Designing a minibinder against the ribonuclease VapC

This site on the ribonuclease VapC posed a problem of mixed chemistry. Its helices and loops set nonpolar side chains among serines and charged groups, so a binder had to cover greasy surface while compensating any polar group that it cut off from water.

Target sequence: MAEELFVDTGAWVALADQDDKYHKRAAKEYPDLLKRHRRLITTNLVVAEVYIILRKALGHAAAIAFLESIRSSPRIEKVQSTEELEIEAEDILRRYSDQDFSYTDAVSFALMRQRGIDTAFAFDKHFSIAGFSMVPA

Starting minibinder, 91 residues: SQRKIFYELEKKGKEQLKKINELVALAPKDIDKAEKEFKELLKEVEENYEKLLKVKVPDLKGGIQISKFNYDNLAEFIKLALELIEEKKAQ

Co-folded model of the target and the binder:
């Protein structure tokens, strides 16, 4: 059993919105990911992105419920982007000048490197480009 | 009403999460009691999840989706806790 799994914006949205094109894949995979990992790791930046998307797609009440779920879950850690992480993220952005990484992506990659997390629950190829394994495969 | 059933299930889910946190704290002190109560809690969570699958309230569709996600998290956490307890007792 791996210790930690990183969870990206697209994966949260896919889990929460049954109309998302990845919903069926995400929902099918999620119970197994919870069995295989002791903690799910995400960032305050990822959560911020998810909130905006869910508020638009599902409305204010559902978006607030998502925030409460993240904060209260014993399985989910929301990591704050510290100055140290942001400095490393900006270095990643400088090094991958040919990639269209978001700032959120770069902070995610920096966190994954800092903690030794090698796998992301994500649908965005950027994680693979940055050298991480992705689930679902 | 189905709206009332939904809010009842939301309330129960929050109570069950609180109970999970209590049982995590209990396990180092009394592993057999924690195991028994986790098993009872899992049964309750699964029963509530089944009730939630039957709830249809169109203007609460998003809230219902999030509630299903939360119940899935509760069930899978309890199953993991029980597996870890079983491994500990086998040592």
């Amino acid at each position: 059993m791996a210790e930690e799994l990183f969870v990206d914006t697209g994966a949260w949205v896919a889990l929460a919105d049954q109309d998302d094109k990845y919903h069926k894949r995400a929902a099918k995979e999620y119970p197994d990911l919870l069995k295989r990992h002791r903690r799910l790791i995400t960032t305050n930046l990822v959560v911020a992105e998810v909130y905006i998307i869910l508020r638009k797609a599902l409305g204010h009440a559902a978006a607030i419920a998502f925030l409460e779920s993240i904060r209260s879950s014993p399985r989910i850690e929301k990591v704050q982007s510290t100055e140290e992480l942001e400095i490393e993220a900006e270095d990643i952005l400088r090094r991958y000048s040919d990639q269209d990484f978001s700032y959120t992506d770069a902070v995610s990659f920096a966190l994954m490197r800092q903690r030794g997390i090698d796998t992301a629950f994500a649908f965005d190829k950027h994680f693979s480009i940055a050298g991480f394994s992705m689930v679902p495969a | 009403s189905q709206r009332k059933i939904f809010y009842e299930l939301e309330k129960k889910g929050k109570e069950q999460l609180k109970k999970i946190n209590e049982l995590v704290a209990l396990a180092p002190k009394d592993i057999d009691k924690a195991e028994k109560e986790f098993k009872e809690l899992l049964k309750e969570v699964e029963e509530n999840y089944e009730k939630l699958l039957k709830v249809k309230v169109p203007d609460l569709k998003g809230g219902i989706q999030i509630s299903k996600f939360n119940y899935d998290n509760l069930a899978e956490f309890i199953k993991l806790a029980l597996e870890l307890i079983e491994e500990k007792k086998a040592q």

All structures and outcomes described here were computed, and none was confirmed by experiment. Each variant was made from the best design so far, called the parent, and compared with it. Substitutions always refer to the binder.

1. L17→N + N73→Y was predicted to bind more weakly than the start. In the parent, L17 on binder helix 1 lay against target S72 and P74, while N73 on helix 3 hydrogen-bonded to target Y30. The variant could not be placed reliably, so the loss could not be traced to either change.

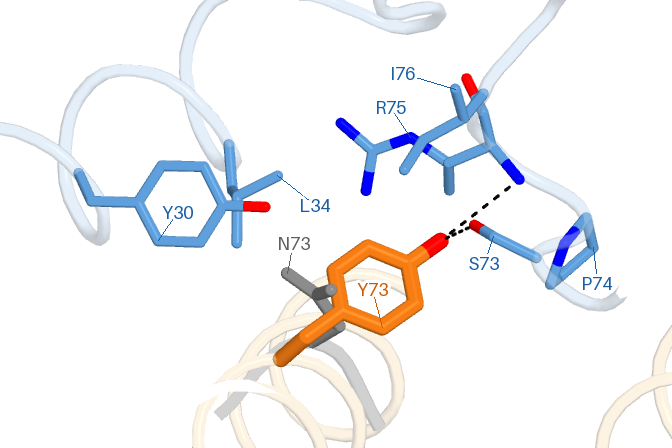
N73→Y near target Y30, S73 and R75, with the old side chain in gray, the new one in orange and target residues in blue. The close-ups each come from a single predicted structure, whose polar contacts are dashed; a bond that most other predictions lack is treated as absent in the text.

2. K14→R underperformed in silico. The lysine, on helix 1, had only grazed target E68, and arginine preserved its charge. With no dependable model of the new complex, the contacts offered no explanation.

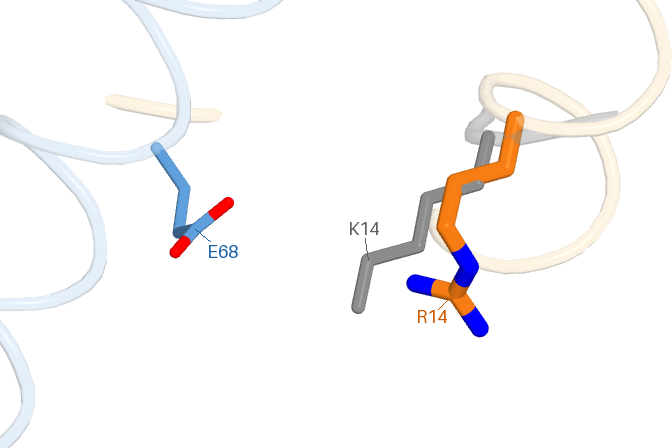
K14→R beside target E68.

3. With K61→R + N73→Y, computed binding went down. K61, on helix 3, had rested against target Q18 and formed a salt bridge with target D19. Arginine could in principle keep that pairing, while tyrosine needed more room than asparagine, but the variant's placement was too uncertain to check either idea.

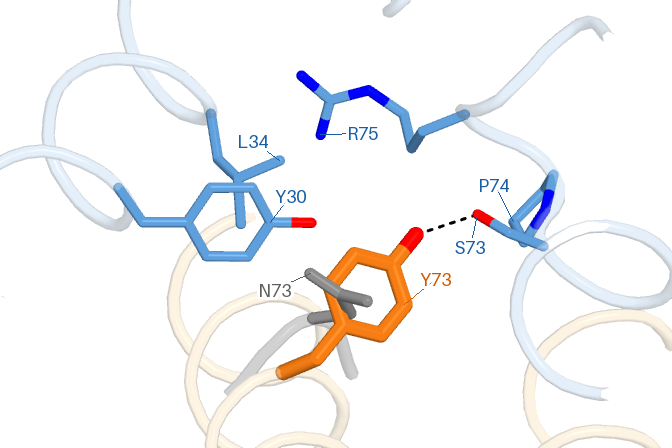
N73→Y among target Y30, L34, P74 and R75.

4. N21→R + N70→Y was predicted to be deleterious. N21, on helix 1, had skimmed target P74, and N70, on helix 3, had hydrogen-bonded to target S69. A bulky ring may have disrupted that bond, although no trustworthy arrangement emerged to show it.

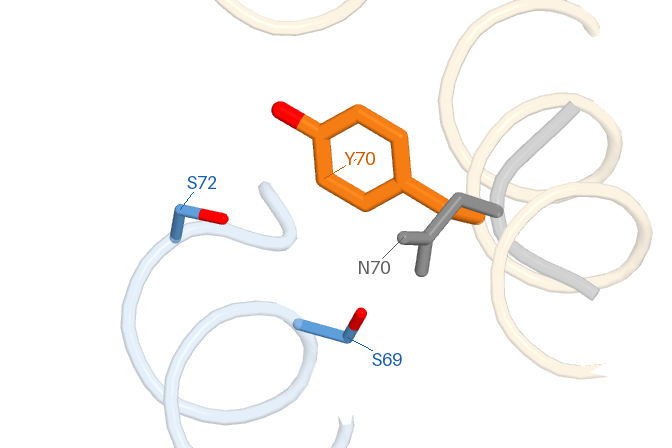
N70→Y next to target S69 and S72.

5. F69→N was predicted to bind much more tightly. The phenylalanine, on helix 3, had pressed against target W12, L15 and Y30, whereas asparagine hydrogen-bonded to the backbone of target L15. Nearby, binder Q65 gained contact with target A16 and H23, binder N73 switched its hydrogen bond from target Y30 to S73, and binder N70 lost its bond to target S69. Despite the nonpolar surroundings, a small amide able to satisfy a backbone group apparently seated the helix better. This variant became the parent.

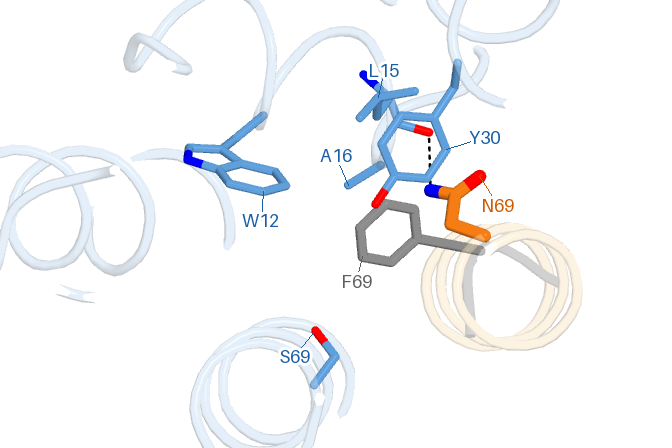
F69→N among target W12, L15 and Y30.

6. K14→R + I66→F sent computed binding sharply down. I66, on helix 3, had nestled among target A16, A62, A65 and F66, a nonpolar patch possibly too tight for a ring. However, the complex was not modelled convincingly, and K14→R had already been unfavorable alone.

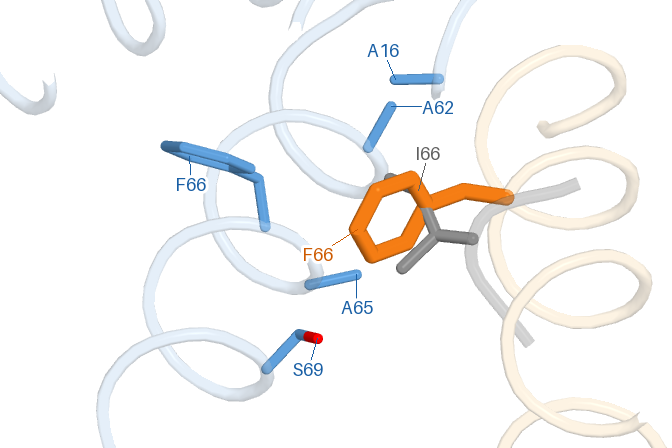
I66→F facing target A16, A62, A65 and F66.

7. G62→I + N73→Y was predicted to be severely damaging. Binder G62 had sat just within reach of target A16, L58 and A62, while binder N73 bonded to target S73 and leaned on R75. Both substitutions added bulk, so crowding was plausible, though the variant had no reliable binding geometry.

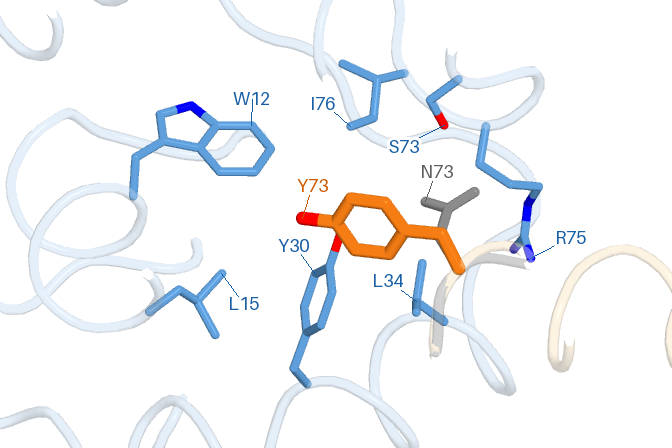
N73→Y overlaid on the parent's pose, near target Y30, S73 and R75.

8. I66→D + N73→L underperformed by a wide margin in silico. Aspartate brought a charge to the nonpolar patch around target F66, where shedding water would be costly, and leucine could not hydrogen-bond to target S73. Either might have been responsible, and the variant's position remained unresolved.

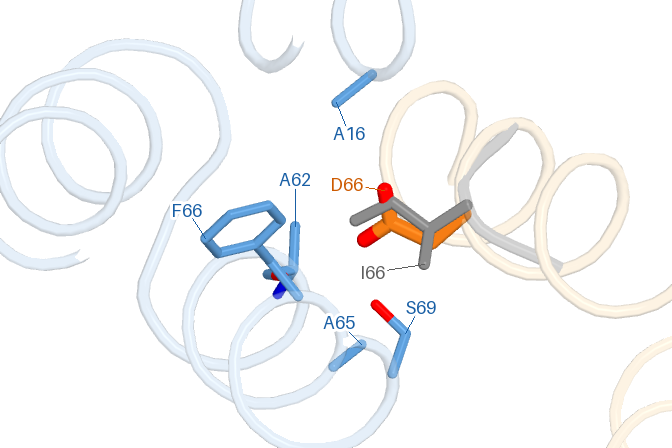
I66→D superimposed on the parent's pose, with target A16, A62, A65 and F66.

9. K14→Y + N70→T was predicted to bind far more weakly. Before and after, binder position 14 only brushed target E68, and position 70 only brushed target S69. These marginal contacts did not account for so large a drop.

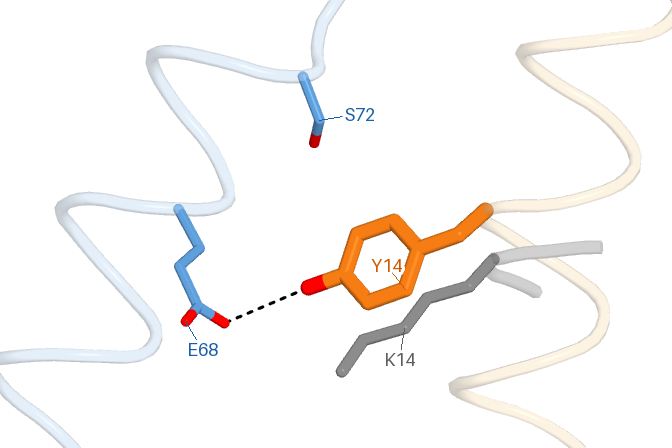
K14→Y near target E68 and S72.

10. K68→M was predicted to be neutral. Lysine and methionine alike made only glancing contact from helix 3 to target Q18, suggesting a peripheral position. Binder N73 gained a hydrogen bond to target Y30 and binder E76 reached target K35, without net benefit, so the parent was retained.

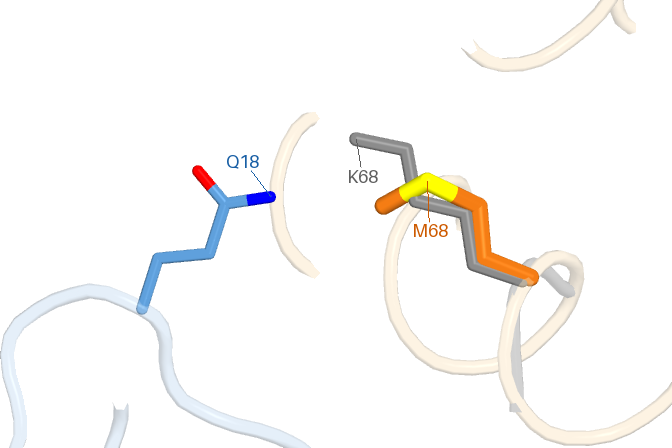
K68→M beside target Q18.

11. With I20→Y + F77→A, computed binding rose steeply. On helix 1, tyrosine reached target P74, where isoleucine had made no consistent contact. On helix 3, alanine gave up the phenylalanine's contact with P74 but stayed against target R75. Hydrogen bonds also appeared from binder N70 to target S69, from binder N73 to target Y30 and, through backbone, between binder E76 and target R75. Covering the proline from the other helix may have let helix 3 settle, though neither substitution was tested alone. Both were carried forward.

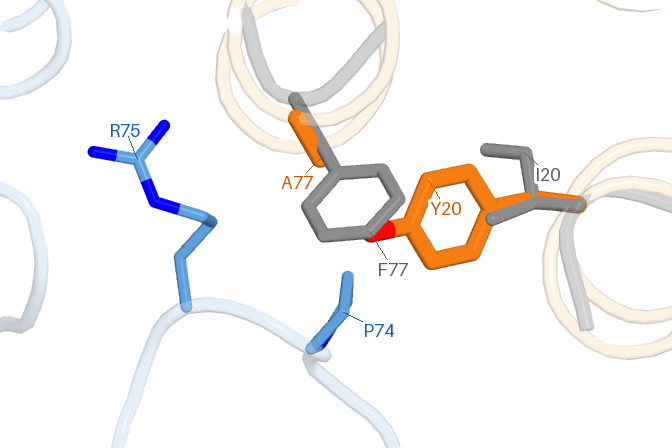
I20→Y + F77→A around target P74 and R75.

12. N69→K + E83→R was predicted to be strongly deleterious. Lysine touched target Y30 and hydrogen-bonded to target S69, but the bond to the target's L15 backbone was gone. Binder Q65 also loosened its hold on target Q18 and H23, and binder E76 lost its backbone bond to target R75. Since binder position 83 stayed at the fringe of target M1, the long, charged lysine seemed the likelier cause.

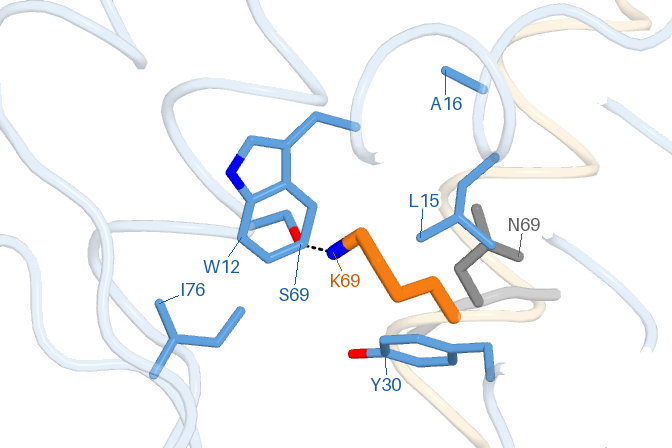
N69→K among target L15, Y30 and S69.

13. Y20→F + Q65→E underperformed the parent in silico. Phenylalanine still covered target P74. Glutamate remained against target A16, Q18 and H23 but lost glutamine's hydrogen bonds to the latter two. Exchanging an amide for a carboxylate, which cannot donate such bonds, probably mattered, although the missing tyrosine hydroxyl could have contributed.

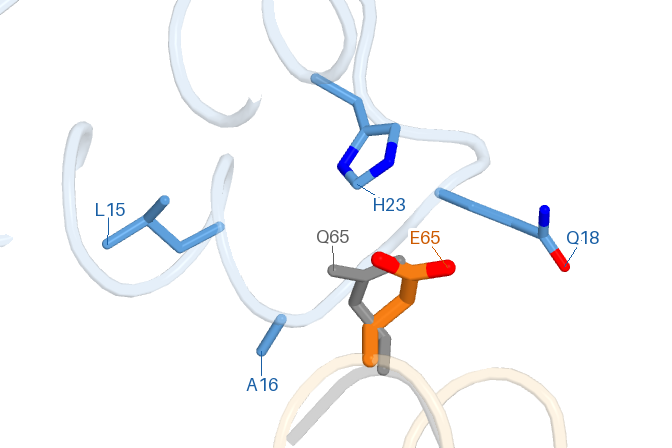
Q65→E near target A16, Q18 and H23.

14. G63→E + D72→I was predicted to be advantageous. Glycine had scarcely reached target A62, whereas glutamate lay across target A61 and A62. Further along helix 3, an aspartate against target Y30 gave way to an isoleucine against target P31. Better coverage of nonpolar surface may have outweighed the loss of binder Q65's hydrogen bond to target H23. The pair entered the parent together.

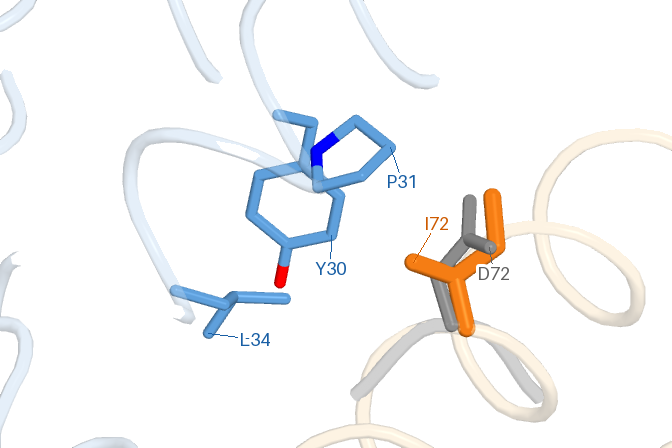
D72→I beside target Y30, P31 and L34.

15. For N69→E + L84→V, computed binding fell. Glutamate touched target L15 without bonding to its backbone, and the shorter valine largely withdrew from target R38. Among other shifts, a salt bridge from binder K14 to target E68 disappeared. The result again fitted a preference for asparagine at position 69, without isolating it.

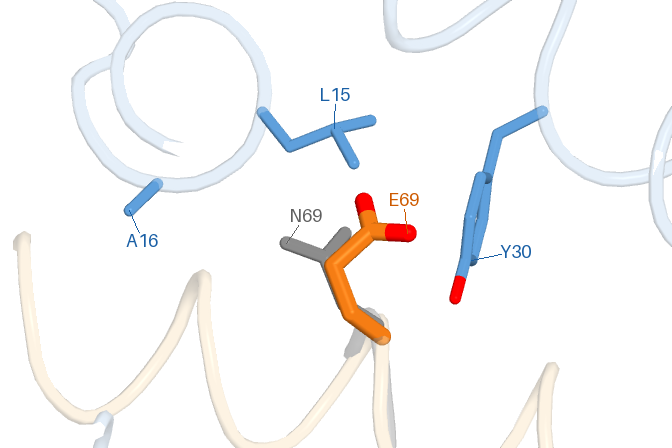
N69→E near target L15, A16 and Y30.

16. L80→M + E83→Q was predicted to be tolerated, with no clear gain. Methionine kept leucine's contacts with target M1 and R75 and added R38, while binder position 83 remained marginal. The backbone bond between binder E76 and target R75 was lost, perhaps offsetting the added contact. Neither substitution was kept.

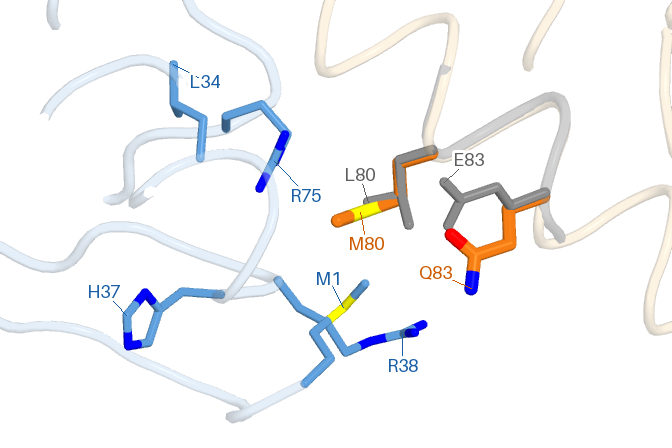
L80→M + E83→Q with target M1, R38 and R75.

17. N70→D + E76→N was predicted to bind much more weakly. Binder N70 had hydrogen-bonded to target S69, and binder E76 had stretched along target L34 and K35. Burying a new charge at 70, or shortening and neutralizing 76, could each have been costly, but the model gave no firm placement to distinguish them.

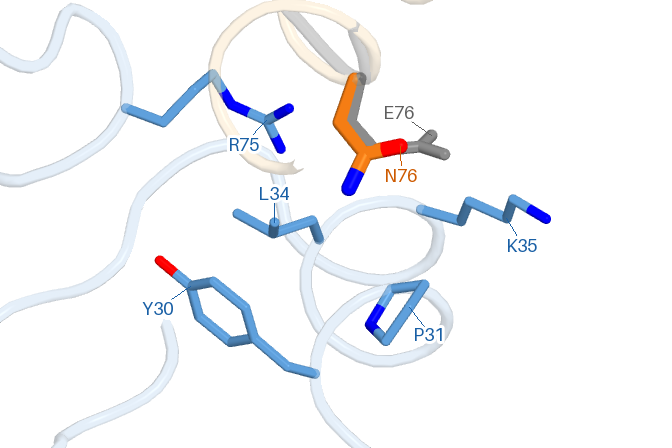
E76→N laid onto the parent's pose, near target L34, K35 and R75.

18. E76→Y left computed binding essentially unchanged. Tyrosine preserved the contacts with target L34 and K35 and the backbone bond to R75, and took over target P31 from binder I72. Binder K14 lost its salt bridge, and binder N73 its bond to target S73. A negative charge at 76 thus appeared dispensable, and the parent stayed in place.

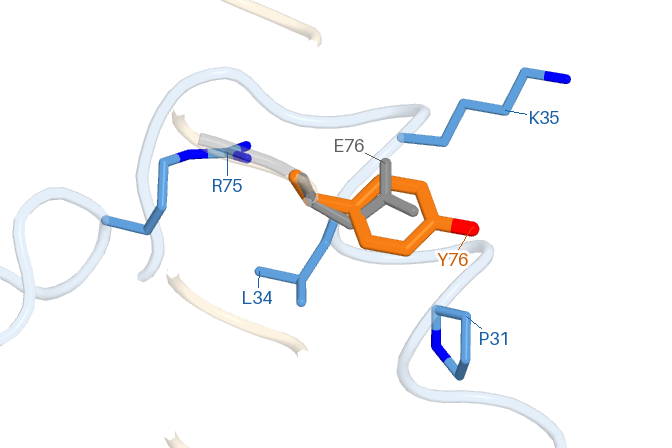
E76→Y among target P31, L34, K35 and R75.

The best design overall was variant 14, which carried I20→Y + G63→E + F69→N + D72→I + F77→A and was predicted to bind far more tightly than the start, with a confidently modelled interface.

Final sequence: SQRKIFYELEKKGKEQLKKYNELVALAPKDIDKAEKEFKELLKEVEENYEKLLKVKVPDLKGEIQISKNNYINLAEAIKLALELIEEKKAQ

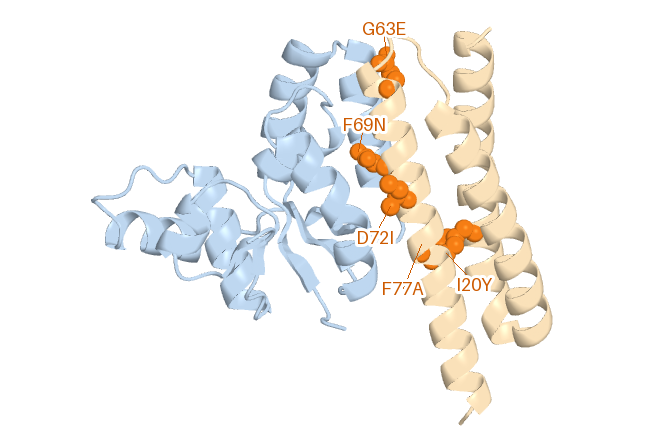
The final complex, with the target in pale blue, the binder in pale orange and side chains that differ from the start as orange spheres.

The predictions favored a binder whose helix 3 carried most of the interface, mixing neutral amides with nonpolar side chains. The clearest preference was for asparagine at 69, bonded to the target's L15 backbone. Binder Q65, N70 and N73 extended that polar network to target Q18, S69, Y30 and S73. Around it, binder I66 filled the alanine-rich patch by target F66, and binder K61 paired with target D19. Paired substitutions supported glutamate at 63 with isoleucine at 72, and a small residue at 77 with an aromatic at 20, which joined binder L17 over target P74. Binder positions 68, 76, 80 and 83 allowed some variation.

The predictions disfavored phenylalanine at 69 and arginine at 14. On the less direct evidence of paired changes, they also argued against charge at 65, 66, 69 or 70, a ring at 66, and giving up the asparagines at 70 and 73.